Client: The target is an RNase H type-1 domain-containing protein from Brassicaceae, possibly just one domain of it. Its sequence is: MYFCYIDGAWREHDAFTDQGWYCQKINSEDVMMGAMNLRRSLSLLHAECEALIWATECMKTLQFSDVVFVTDCSQLVKMVSSPEEWPAFATHMEEFCRSKTFFPNFTIRYISRAQNTMADKLARGARSSPSAMLYVDSLPPVWLSEPVAP

The starting minibinder is: MKKKKLTPEEIEALWKQKRKDLIEGLALFKKALDAYAKKVKARPTKHSLRILKVLKAHWKKKKEFTARFLEEADLNFVRDMNKVLNGEDDDDN

The two are predicted to dock like this:
Amino acid sequence: MYFCYIDGAWREHDAFTDQGWYCQKINSEDVMMGAMNLRRSLSLLHAECEALIWATECMKTLQFSDVVFVTDCSQLVKMVSSPEEWPAFATHMEEFCRSKTFFPNFTIRYISRAQNTMADKLARGARSSPSAMLYVDSLPPVWLSEPVAP
Amino acid sequence: MKKKKLTPEEIEALWKQKRKDLIEGLALFKKALDAYAKKVKARPTKHSLRILKVLKAHWKKKKEFTARFLEEADLNFVRDMNKVLNGEDDDDN
């Protein structure tokens, strides 16, 4: 069983949208993580949704099917539960639902931002990069161990 | 972001920017993937090959998604924009 934490970061004036995920195998030191700042989203909710889609695609490629996804975005949890109530996200939800079929017992849970530290750091670290960034590894980048900015 | 209703021009501008962002993001991903693949080719390990597999698989899916999303969104956006602009049902066009 894996826990995959996700976060999206977005600012209206930024050129890029930032995404992070942090995946840890329960009762193990095995971790994988990703960070990216390669495209702009329309809103914070779009960034969060796109982070989830990316994380599910990565878990599928890694063959991790027993995953609990964890987000600090309560609207994302509501959207996944009732996608028909979110017509502005129809294309995103179609893409997510294709990836969702890989997970026999798909689960997404809400946690506070204060409890989503690793995914938040990954997304925000991608934002701080002056150039396009794509990071996927089991080793953390140097900036992941730094204190969380207030 | 405005609390007020977006004008047809603002909606069109948002879509044009989103379309551009998706195309540029795809190109940036490819560039980052090629740089990583070159690094792996020079000094392959079991771990780096696994990561490259993840990135290549995502690139393939991202190309397919981007093409489908742009085609579907272009069709839906034009239809919805006509309705918003005129307050009319203009599906026969």

Where do they meet?

Consultant: Binder helix 1 lies against target strand and loop residues, including M36, L38 and L134. Binder helix 2 runs from target V136 and D137 across a helical surface that includes W54, T61, T91 and E95. All structures and outcomes here come from computation, and none from measurement.

Client: The first trial is H58S+K61M. Is it true that it would leave binding unaffected?

Consultant: No, predicted binding rises sharply. On helix 2, H58 rests against target W54, whereas S58 hydrogen-bonds to it. K61 sits near the like-charged target K60, whereas M61 nestles against target I53, W54 and E57. Trading repulsion for nonpolar contact plausibly helps, though neither replacement is tested alone. Both carry forward in the incumbent, the best design so far.

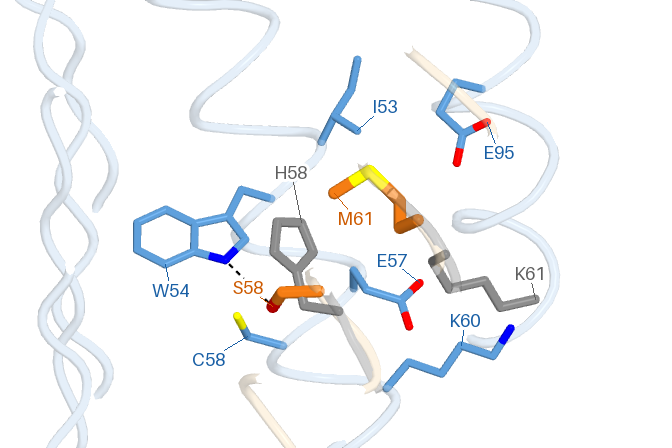
H58S+K61M beside target I53, W54, E57 and K60, with old side chains gray, new ones orange and target residues blue. These views use one predicted model apiece and draw its polar contacts as dashes; only those that persist from model to model count as bonds in the text.

Client: If A57L+E72D went into that incumbent, would the complex be more or less stable?

Consultant: Far less stable, in the prediction. Both helix 2 positions keep their partners: 57 touches target T61, and 72 hydrogen-bonds to target T91. The contacts don't explain the loss.

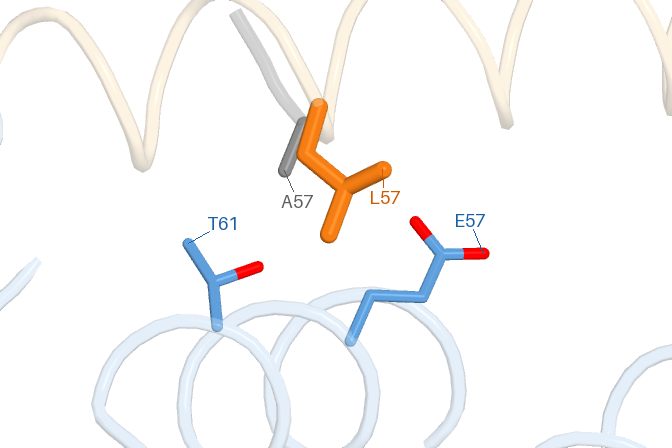
A57L beside target E57 and T61.

Client: I'm tempted to drop L22V from the panel. Would I miss a better binder?

Consultant: No, drop it; predicted binding declines. On helix 1, L22 lies against target R39, which the shorter valine hardly reaches. Binder L28 also loses target L38, and binder F69 loses target T91 and H92, so leucine's reach may help seat both helices.

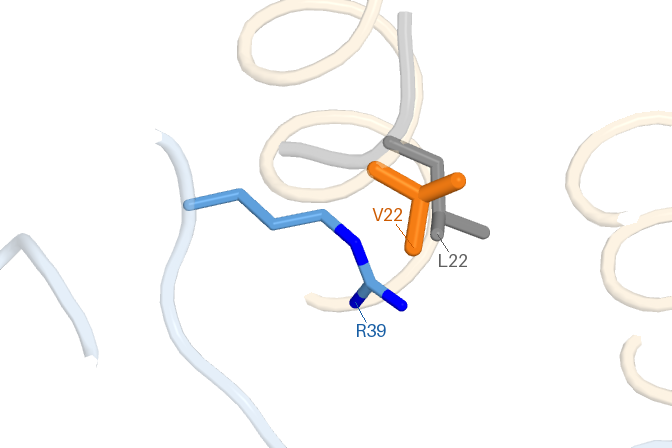
L22V beside target R39.

Client: Would A57I+S58D leave binding unaffected?

Consultant: No, computed binding falls steeply. In the incumbent, A57 touches target T61 and S58 hydrogen-bonds to target W54. The variant cannot be placed reliably, so its contacts are unknown. A branched side chain might crowd the helix, or aspartate might repel target E57, but both ideas are conjecture.

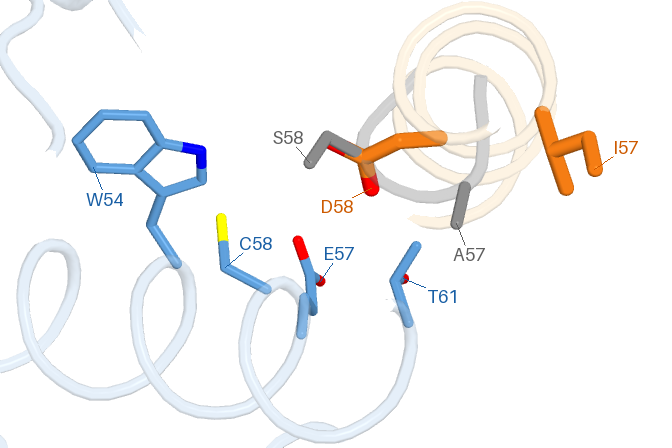
A57I+S58D with target W54, E57, C58 and T61.

Client: With F69L, would the complex be more or less stable?

Consultant: More stable, as modelled, and F69L joins the incumbent. On helix 2, F69 contacts target T91 and H92, while leucine keeps only T91. Nearby, binder F65 gains target I53, so the smaller residue may let that ring settle better. The gain comes even though binder V54 loses target T61, and binder K62 leaves target M36 and nears the like-charged target R39.

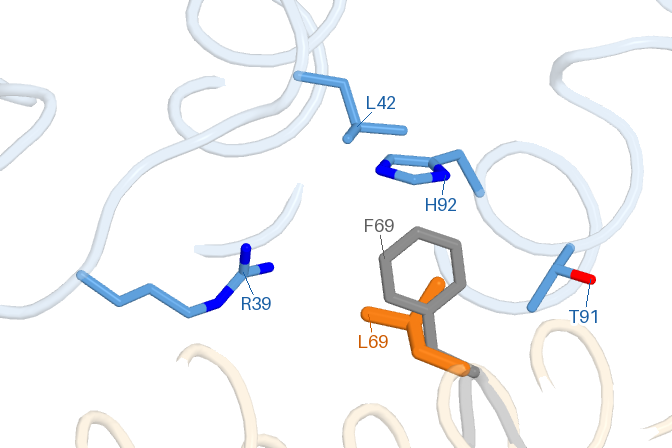
F69L with target R39, L42, T91 and H92.

Client: Would skipping K53T+A57N mean missing a better binder?

Consultant: No, it is expected to bind about the same, and the incumbent stays. Both helix 2 positions face target T61. Threonine at 53 largely gives up lysine's contact, while asparagine at 57 keeps alanine's and adds a hydrogen bond. The two effects may cancel.

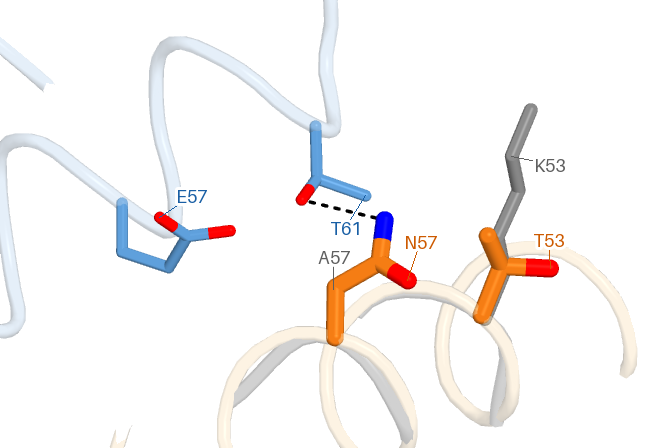
K53T+A57N beside target E57 and T61.

Client: Is it true that H47N would make no difference to binding?

Consultant: Yes, essentially none is predicted. Early in helix 2, H47 hydrogen-bonds to target D137 and leans on target S138. Asparagine keeps just the hydrogen bond, suggesting that the ring's contact is dispensable.

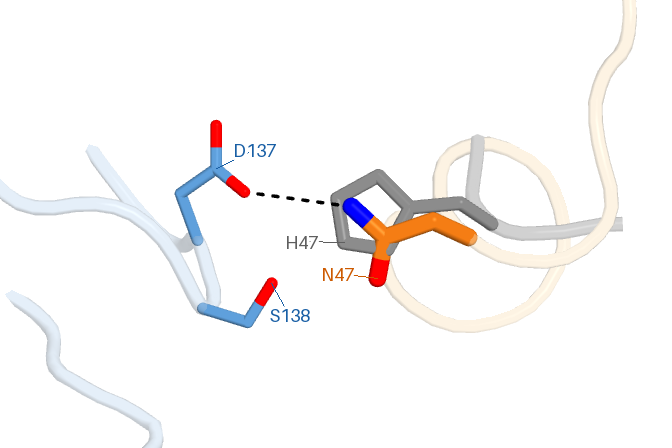
H47N beside target D137 and S138.

Client: Would M61R+L69E make the complex more or less stable?

Consultant: About equally stable, by prediction. Arginine gives up methionine's contacts with target I53 and W54 and forms a salt bridge to target E95. Glutamate trades leucine's contact with target T91 for a salt bridge to target R39. Each also nears a like charge, target R98 and E50 respectively, so repulsion and lost packing may offset the attraction.

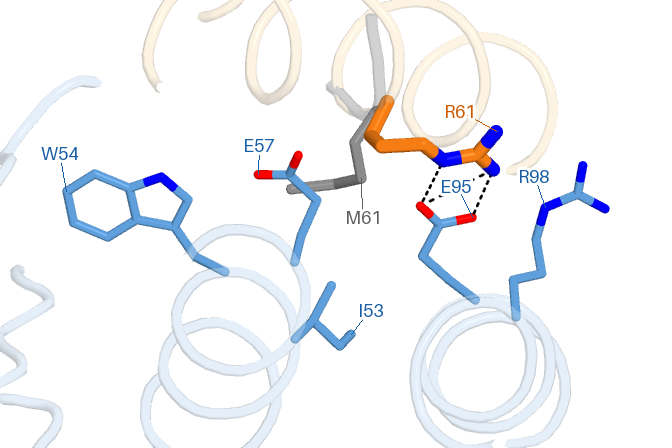
M61R with target I53, W54, E57, E95 and R98.

Client: I'm inclined to leave out F65R. Would that cost me a better binder?

Consultant: No, leave it out; modelled binding weakens. On helix 2, F65 sits among target I53, T91, H92 and E95. Arginine retains only E95, forming a salt bridge, and approaches the positive target R39. A charge pair apparently cannot replace the ring's broad contact.

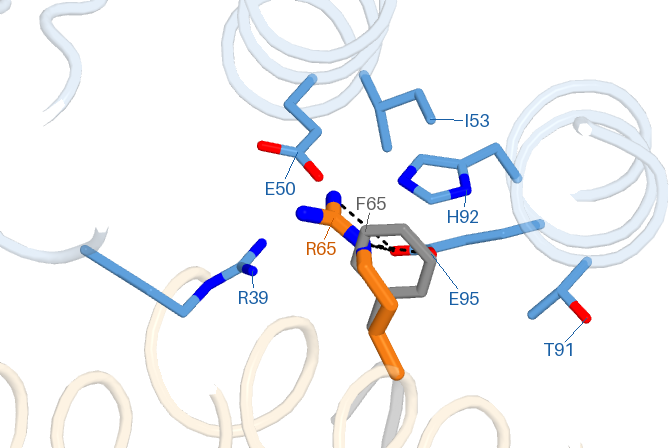
F65R with target R39, I53, T91, H92 and E95.

Client: Is binding indifferent to L28F+E72K?

Consultant: No, predicted binding drops. On helix 1, L28 fits against target F16, L38 and A132; phenylalanine keeps A132 and reaches target M133 but loses the others. At binder position 72, a hydrogen bond to target T91 gives way to one with the backbone of target A88. Either replacement could be responsible.

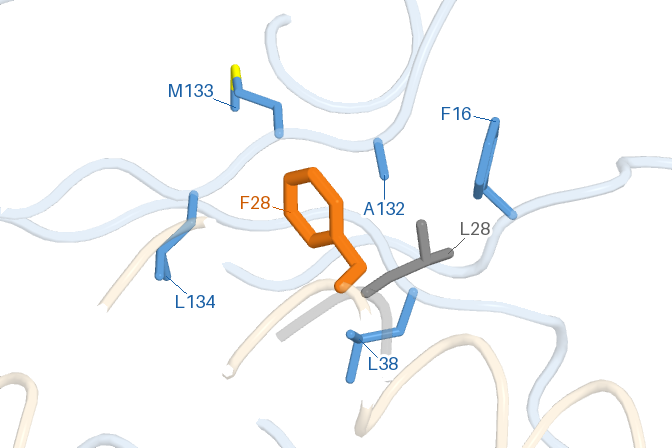
L28F with target F16, L38, A132 and M133.

Client: If L33M went in, would stability rise or fall?

Consultant: The modelled complex is about equally stable. Leucine and methionine alike only graze target L134, so this helix 1 position seems peripheral.

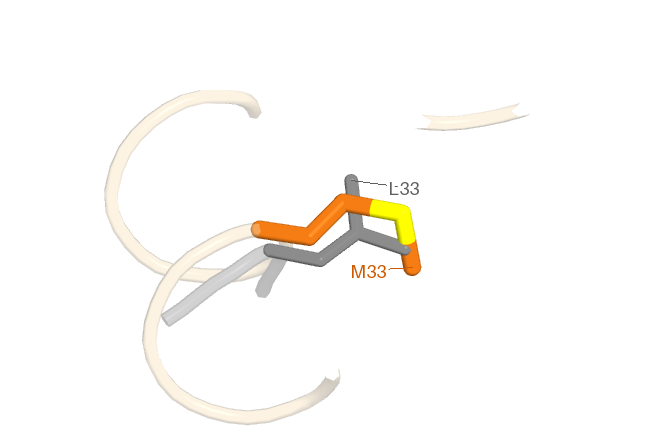
L33M, with no target residue close enough to be drawn.

Client: Would I miss a better binder by dropping R50K?

Consultant: No, its predicted binding is about the same. On helix 2, either side chain lies against target L62, probably through the nonpolar stem that arginine and lysine both have.

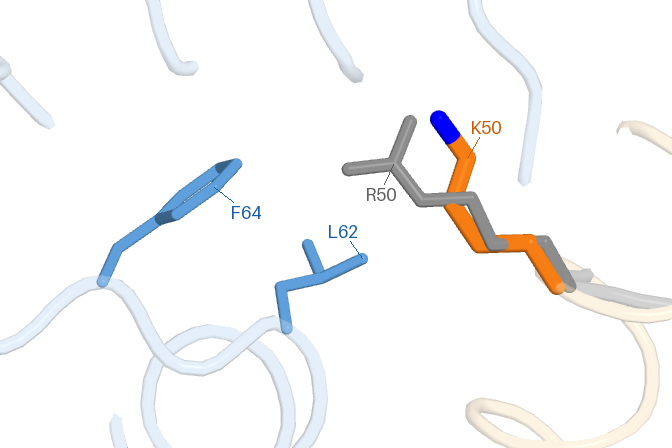
R50K beside target L62 and F64.

Client: Is it true that H47Q would leave binding unaffected?

Consultant: Yes, essentially unaffected in the prediction. Histidine's hydrogen bond to target D137 is replaced by one from glutamine to target S138. This edge of the site seems to accept different polar partners.

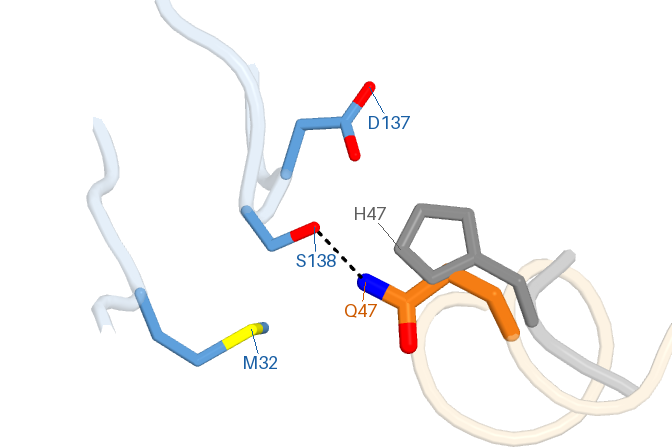
H47Q with target M32, D137 and S138.

Client: Would the complex be more or less stable with I51Y+A57K?

Consultant: Less stable, as computed. On helix 2, I51 touches target V136. Tyrosine adds target M32 and D137 and hydrogen-bonds to target S138, while position 57 stays against target T61. However, binder H47 loses its bond to target D137, and binder L28 loses target F16. The added bulk may shift the binder, but this trial cannot say which replacement matters.

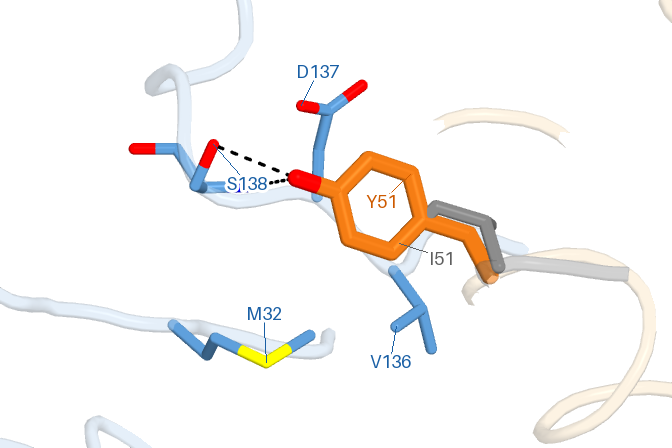
I51Y with target M32, V136, D137 and S138.

Client: I'm tempted to cut D21S+F29L. Would I be discarding a better binder?

Consultant: No, cut it; binding is expected to decline. On helix 1, position 21 only brushes target R39 and R40 before and after. F29 spans target M36, L38 and L134, and leucine no longer reaches M36. Reduced nonpolar cover is a plausible cause, though removing a negative charge near those arginines could also count.

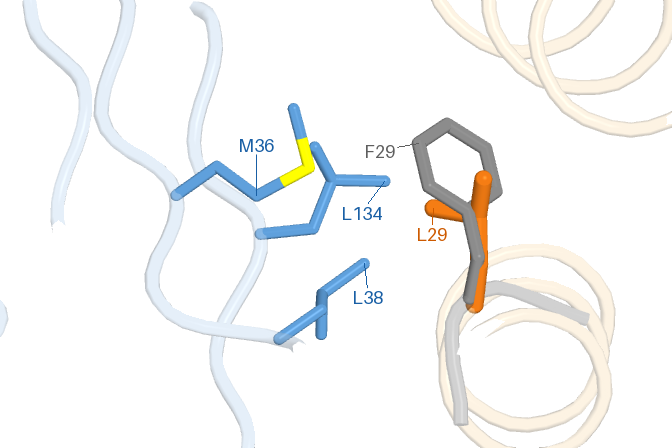
F29L with target M36, L38 and L134.

Client: Would R50K+V54A leave binding as it is?

Consultant: No, predicted binding falls. Position 50 still touches target L62. On helix 2, V54 tucks against target C58 and L62, whereas alanine meets only target T61. Since R50K alone changes little, V54A is the likely cause, perhaps by leaving that nonpolar patch underfilled.

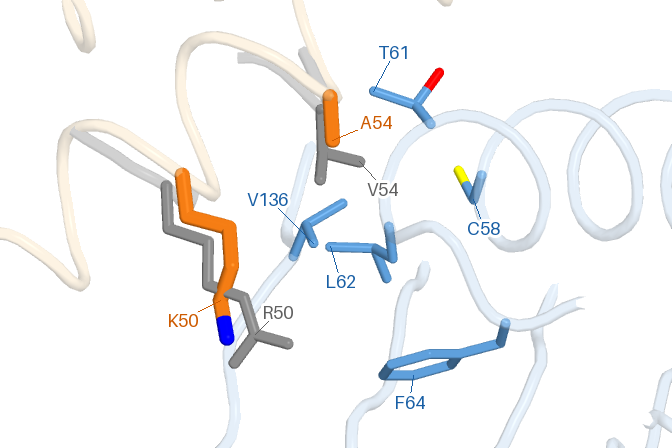
R50K+V54A with target C58, T61, L62 and F64.

Client: If F65G went into the binder, would the complex be more or less stable?

Consultant: Less stable, the prediction says. Glycine loses the ring's contacts with target I53, T91 and H92 and scarcely reaches target E95, which also loses its salt bridge to binder R68. Glycine may loosen the helix too, but missing ring contact would explain both this trial and F65R.

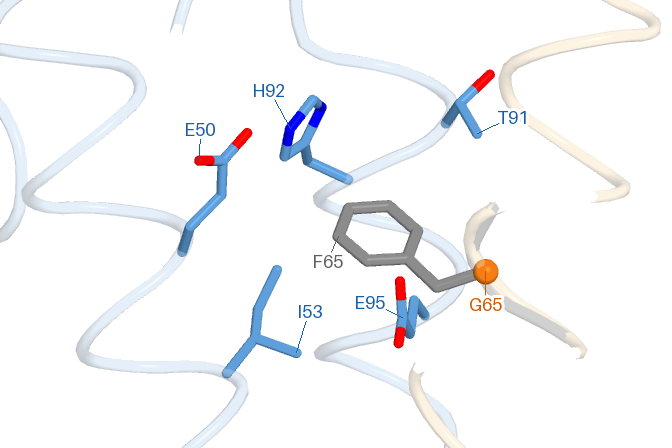
F65G with target I53, T91, H92 and E95.

Client: Which design ranks best overall?

Consultant: The one carrying H58S+K61M+F69L, predicted to bind far better than the start, with a confidently modelled interface. Its sequence is: MKKKKLTPEEIEALWKQKRKDLIEGLALFKKALDAYAKKVKARPTKHSLRILKVLKASWKMKKEFTARLLEEADLNFVRDMNKVLNGEDDDDN

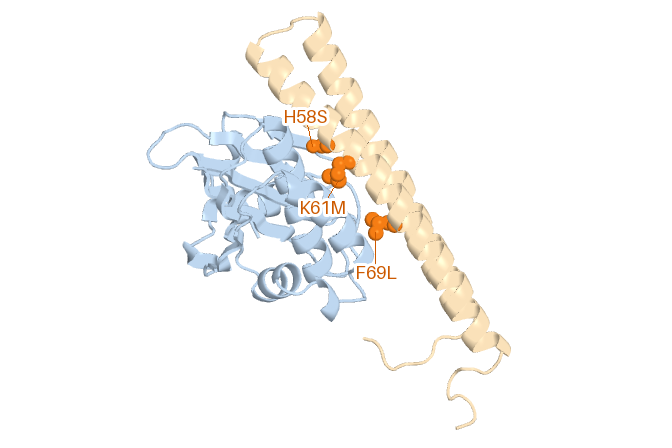
The final complex, with the target pale blue, the binder pale orange and the H58S+K61M+F69L side chains as orange spheres.

Client: So what does this target want from a binder?

Consultant: The predictions favor nonpolar side chains of well-matched size. On helix 2, that means V54 against target C58 and L62, F65 among target I53, T91, H92 and E95, and leucine over phenylalanine at 69. They also favor S58 with M61, a small hydrogen-bonding residue and a flexible nonpolar one, both meeting target W54. On helix 1, they favor L22 against target R39. Binder L28, F29 and I51 also look worth keeping on the target's nonpolar strand and loop residues, though that evidence comes from paired replacements.

Binder positions 33, 47 and 50 tolerate the similar residues tried, and the new salt bridges from 61 and 69 bring no net predicted gain. The predictions argue against shortening 22 or 54, or removing the ring at 65. Be wary of aspartate at 58 and of leucine, isoleucine or lysine at 57, each seen only in a losing pair; alanine or a compact polar asparagine looks safer against target T61.